# Reading a Nanobody Interface on a Clostridial DUF3221 Protein

The target was a DUF3221 domain-containing protein from Clostridia, or possibly one domain of it, and the binder was a 114-residue nanobody. All structures and binding effects described here were computed, and none was measured.

Target sequence: MKKRFSIMLYLLLTVTLMACNASASENSSPNDAPGIIGYVMEKEDDRILVIDPEAQDFSETGGVSEYYNAIWFNNAPKDIGIGEKVKVWYDYTRDSYPAQSEVMYIEVIPSQKPEGVNLTEGEALYKALTSQLLNTDSIIVVKTIEYKKETDKWDIKLKEIWSDILHDVEVDDR

Starting nanobody: DVQLQESGGGLVQAGGSLRLSCAASGSISSLVQVGWWRQAPGKEREFVARILGNGETTLADSVKGRFTISIDSAENTLALQMNRLKPEDTAVYYCFAFNGRDYWGQGTQVTVSS

Residues are numbered sequentially along each chain, without an antibody numbering scheme.

The starting design sat against target loops. On one side, the binder's Gln33, Trp37, Phe96, Phe98 and Asp102 met the stretch from target Phe58 to Tyr67. On the other, binder Ser30, Leu31, Asn99, Tyr103 and the first two residues engaged target Asp95 to Tyr97. Binder Val32 bridged these regions and, like binder Asn54, touched target Trp162.

Each variant was built on the best design so far, called the reference, and compared with it.

## 1. G53R

G53R, in CDR2, sharply decreased predicted affinity. The binder's Gly53 had only grazed target Trp162, and with arginine there the complex could not be modelled reliably. Arginine adds bulk and charge and restricts the backbone, but no contact showed whether any of this mattered. The starting design remained the reference.

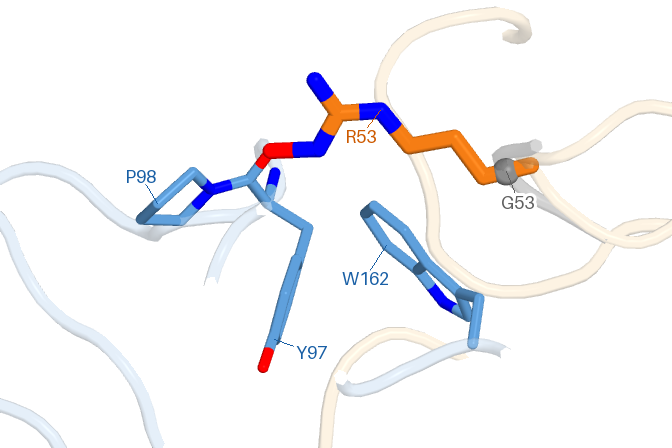
G53R near target Tyr97, Pro98 and Trp162, with the old side chain gray, the new one orange and target residues blue. These views use one predicted model apiece and draw its polar contacts as dashes; a bond that most other predictions lack is treated as absent in the text.

## 2. R50I, F96Y and G100S

Combining R50I in CDR2 with F96Y and G100S in CDR3 was predicted to be very damaging. In the reference, binder Arg50 had no consistent contact, Phe96 rested on target Gly62, and Gly100 brushed target Phe58 and Tyr67. The variant gave no dependable arrangement. An added hydroxyl may have crowded the Gly62 contact, although the other substitutions could equally have been responsible.

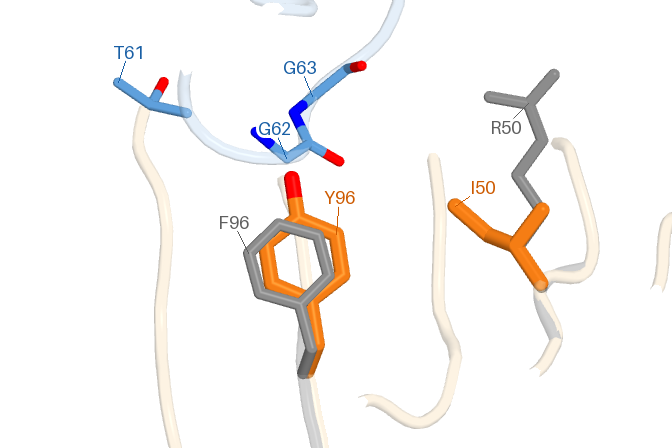
F96Y and R50I with target Thr61, Gly62 and Gly63, the variant overlaid on the earlier design's pose.

## 3. F96T, N99H and Y103R

The CDR3 substitutions F96T, N99H and Y103R were computed to be highly unfavorable. They removed the binder's ring over target Gly62 and replaced its hydrogen-bond partners for the target's Ser96 backbone and Asp95. Arginine could in principle pair with an aspartate, but the placement was too uncertain to show such a pairing.

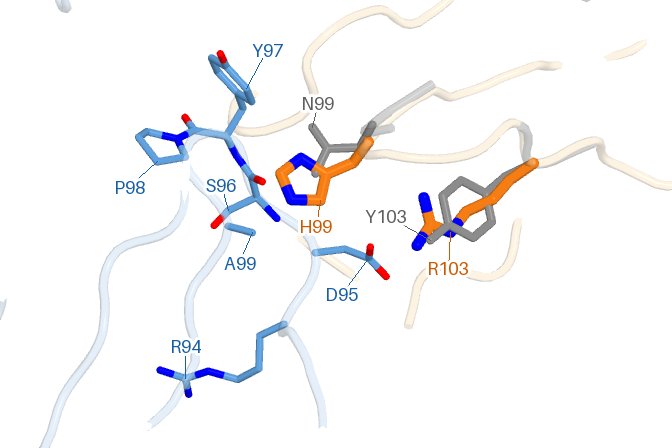
N99H and Y103R beside target Arg94 to Ala99, with the variant superimposed on the earlier pose.

## 4. S30M

S30M, in CDR1, was predicted to be tolerated, with essentially no change. Like serine, the binder's methionine lay against target Ser96 and kept a backbone-to-backbone hydrogen bond with target Tyr97. Such a bond needs no particular side chain, which probably explains the indifference. The reference kept its serine.

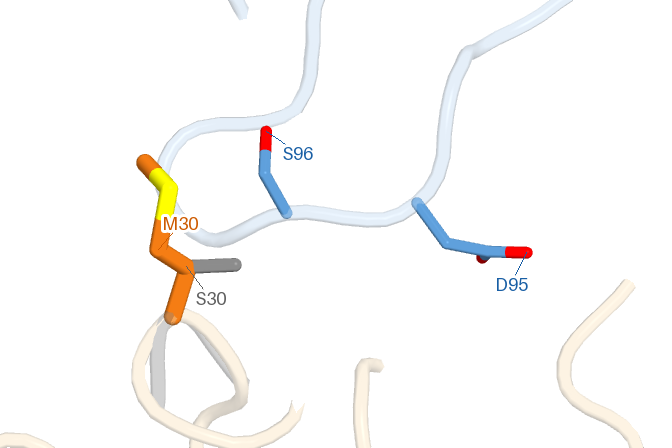
S30M next to target Asp95 and Ser96.

## 5. S30G, L31I and F96Q

With S30G and L31I in CDR1 and F96Q in CDR3, the nanobody was predicted to bind much worse. The original residues had contacted target Ser96 and Tyr97, Asp95, and Gly62, respectively. No trustworthy complex emerged. Glycine may have loosened CDR1, isoleucine may have fitted differently, or glutamine may have been a poor replacement for a flat ring.

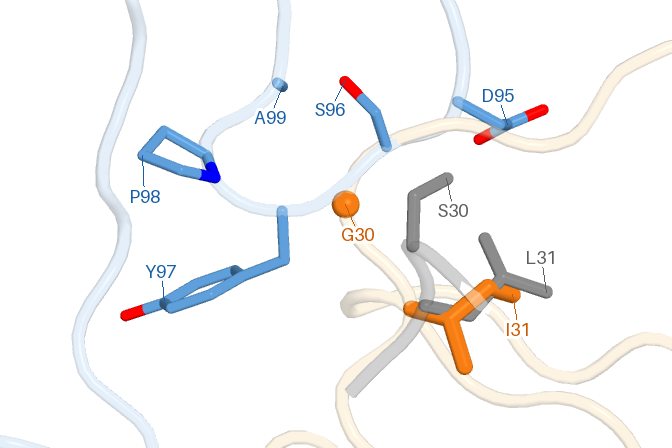
S30G and L31I alongside target Asp95 to Ala99, with the variant placed on the earlier pose.

## 6. G53L, N54K and Y103F

The variant carrying G53L and N54K in CDR2 and Y103F in CDR3 was inferior by the score. Binder Leu53 reached target Tyr97 and Trp162, Lys54 maintained the Trp162 contact, and binder Gln33 gained contact with target Gly63. Phe103, lacking tyrosine's hydroxyl, lost the hydrogen bond to target Asp95. That uncompensated loss may have contributed, though it was not isolated. Added contacts were not enough to displace the reference.

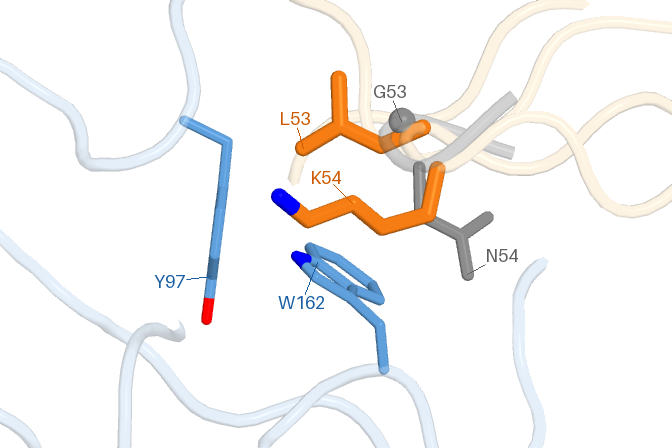
N54K and G53L beside target Tyr97 and Trp162.

## 7. N54Q, G100Y and Y103A

Predicted affinity decreased steeply with N54Q in CDR2 plus G100Y and Y103A in CDR3. These binder positions had faced target Trp162, Phe58 and Tyr67, and Asp95, respectively. Alanine could not preserve the Asp95 hydrogen bond, and a large ring in place of glycine may have distorted CDR3. The modelled complex was too doubtful to distinguish these possibilities.

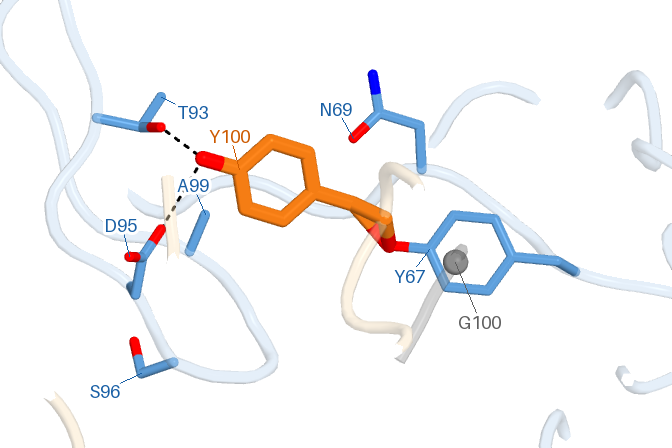
G100Y among target residues including Tyr67, Asn69, Thr93 and Asp95.

## 8. N54W

N54W alone, in CDR2, was computed to be strongly unfavorable. Binder Asn54 had lain against target Trp162, and a second tryptophan might have offered ring stacking. Instead, the nanobody lost its well-defined placement, suggesting that a large, rigid side chain fitted poorly here.

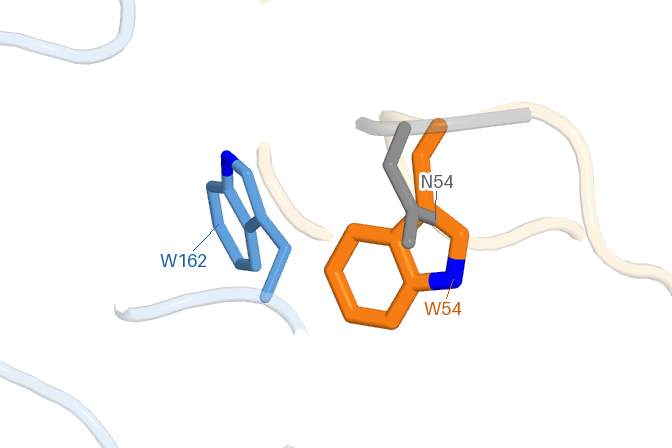
N54W near target Trp162.

## 9. L31D, F98N and D102N

L31D in CDR1, together with F98N and D102N in CDR3, was predicted to be severely damaging, and the docking became uncertain. Binder Leu31 had touched target Asp95, so aspartate there risked charge repulsion. Binder Phe98 had nestled among target Phe58, Gly63, Val64 and Tyr67, a largely nonpolar patch that asparagine would cover poorly. Binder Asp102 had hydrogen-bonded to target Thr61, which asparagine could also do. The individual effects could not be separated.

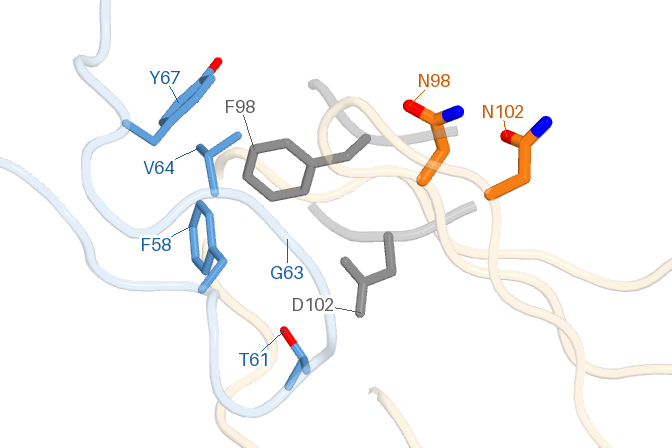
F98N and D102N with target Phe58, Thr61, Gly63, Val64 and Tyr67.

## 10. Q33E, G53Y and F96Y

Q33E, G53Y and F96Y, one in each CDR, yielded a variant predicted to bind far worse. Binder Gln33 had touched target Val64 and hydrogen-bonded to the Gly62 backbone. Glutamate would place a charge there and could not donate a hydrogen bond. The tyrosines added bulk near target Trp162 and Gly62. Without a credible model of the complex, these remained only possible causes.

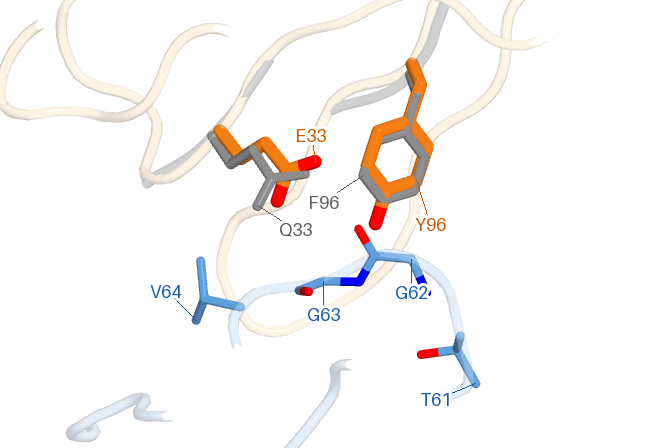
F96Y and Q33E by the target loop from Thr61 to Val64.

## 11. S30L, G53Y and G100F

S30L in CDR1, G53Y in CDR2 and G100F in CDR3 were together greatly inferior by the score, and gave no settled binding geometry. Binder position 30, beside target Ser96, had already accepted methionine. Suspicion therefore fell more on the rings replacing glycines near target Trp162 and near Phe58 and Tyr67, though neither was tested alone.

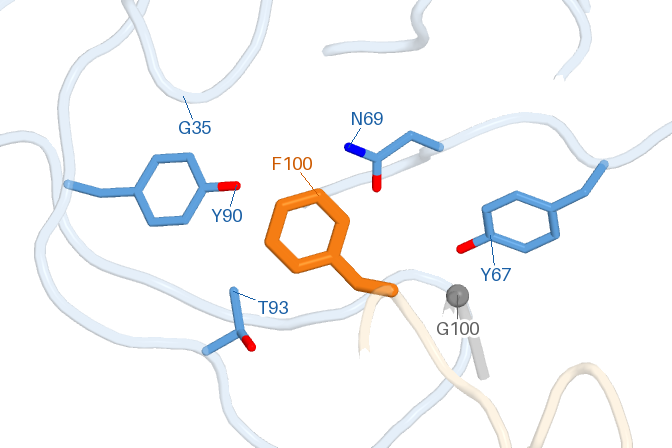
G100F with target residues including Tyr67, Asn69, Tyr90 and Thr93.

## 12. D102N

D102N alone, in CDR3, greatly increased predicted affinity. Binder Asp102 had leaned against target Thr61 and hydrogen-bonded to it, whereas Asn102 bonded to that residue's backbone. Asparagine is similar in size but neutral, and its amide can donate a hydrogen bond to a carbonyl. Either this ability or the removal of charge from the interface could explain the gain. The result also suggested that the loss in variant 9 came from the accompanying substitutions. This design became the reference.

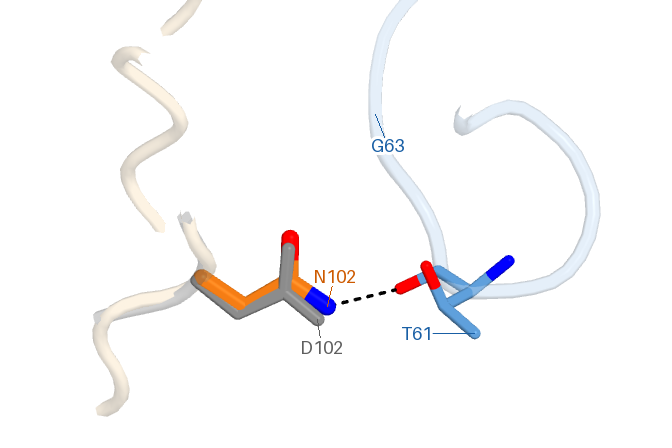
D102N near target Thr61 and Gly63, with the old binder overlaid on the new pose.

## 13. S30M, G53R and N54M

On the new reference, S30M in CDR1 with G53R and N54M in CDR2 was predicted to be advantageous. Binder Met30 kept serine's contacts, and Met54 retained the contact with target Trp162. Arg53 now lay against Trp162 and hydrogen-bonded to the backbone of target Tyr97, neither of which glycine had properly done.

G53R alone had been very damaging in the prediction for variant 1, so its effect evidently depended on context. Asn102 may have steadied the complex, or the flexible Met54 may have accommodated the arginine. No single substitution could be credited, and all three were carried forward.

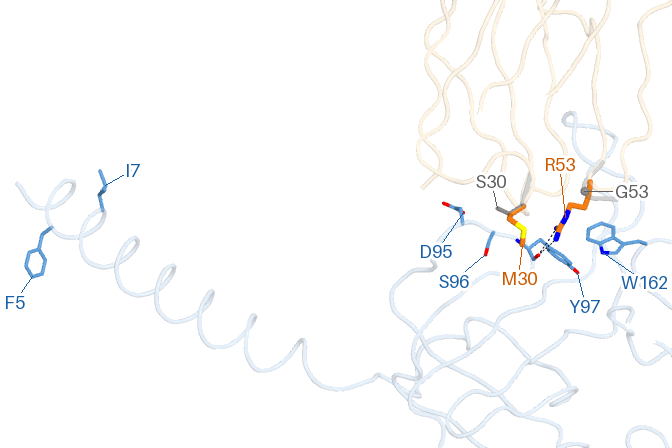
S30M and G53R with target residues including Asp95, Ser96, Tyr97 and Trp162.

## 14. L52F, F96Y and N99L

L52F in CDR2 with F96Y and N99L in CDR3 was computed to be highly unfavorable. Binder Phe52 made fuller contact with target Val64, and Tyr96 hydrogen-bonded to the backbone of target Gly62 and Gly63. Leu99 spread across target Asp95 to Tyr97 but gave up asparagine's bond to the Ser96 backbone.

Elsewhere, binder Leu31, Val32 and Gln33 lost contact with target Asp95, Tyr67 and Val64, respectively. The local gains seem to have come at the expense of CDR1's fit. The reference was unchanged.

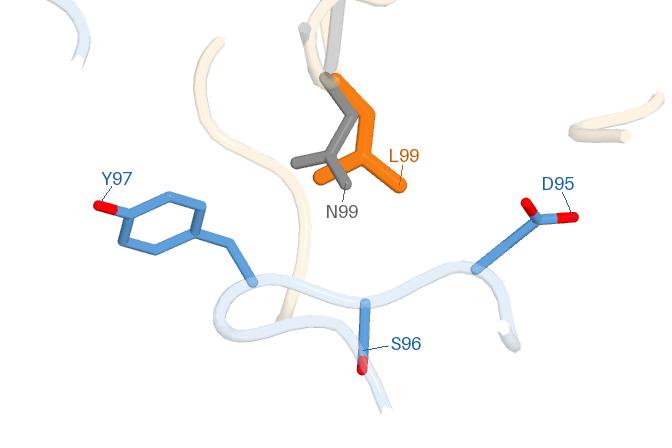
N99L against target Asp95, Ser96 and Tyr97.

## 15. I28L, Q33L and Y103I

With I28L and Q33L in CDR1 and Y103I in CDR3, the nanobody was predicted to bind better. Binder position 28 made no lasting contact before or after. Leu33 lost glutamine's hydrogen bond and only skimmed target Gly62 to Val64, while Ile103 lost tyrosine's bond to target Asp95.

The new contacts arose elsewhere: binder Arg101 formed a salt bridge with Asp95, and Asn99 settled against target Ser96. A small CDR3 rearrangement may thus have supplied Asp95 with a charged partner, which variant 6 had not gained. All three substitutions were kept, with their individual shares unknown.

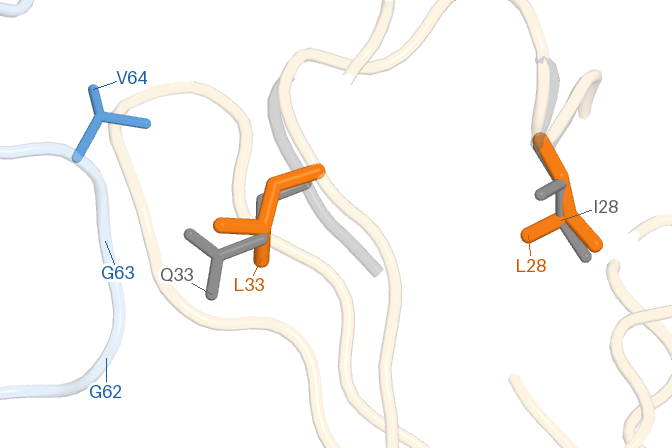
Q33L and I28L with target Gly62, Gly63 and Val64.

## The resulting design

Variant 15 was the best overall, carrying I28L, S30M, Q33L, G53R, N54M, D102N and Y103I. It was predicted to bind far better than the start, with a confidently modelled interface.

Final nanobody: DVQLQESGGGLVQAGGSLRLSCAASGSLSMLVLVGWWRQAPGKEREFVARILRMGETTLADSVKGRFTISIDSAENTLALQMNRLKPEDTAVYYCFAFNGRNIWGQGTQVTVSS

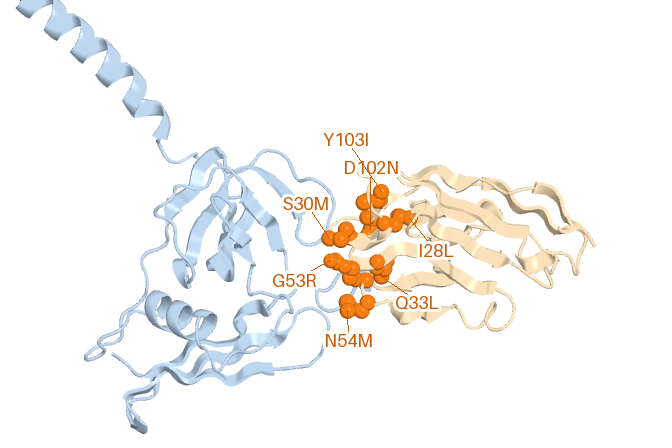
The whole final complex, with the target pale blue, the binder pale orange and side chains differing from the start as orange spheres.

## What the predictions favor

The predictions favored a nonpolar center, with binder Val32 against target Val64, Tyr67, Tyr97 and Trp162, Phe98 against Phe58, Gly63 and Tyr67, and Trp37 and Phe96 over Gly62. Every variant that replaced Phe96 or Phe98 fared far worse, although none changed them alone.

Around that center, the favored binder residues bonded to exposed target backbone: Asn102 to Thr61, Asn99 to Ser96, and Arg53 and the main chain of residue 30 to Tyr97. The neutral amide at 102 was the clearest single gain. Target Asp95 was served by binder Arg101, Leu31 and the N-terminal backbone, while Trp162 suited the long, flexible Arg53 and Met54 in the improved background.

The predictions argued against tryptophan at binder position 54 and, less directly, against rings at 53 or 100 and added negative charge at 31 or 33. Above all, they favored preserving the fit across the target's loops over adding contacts at one spot.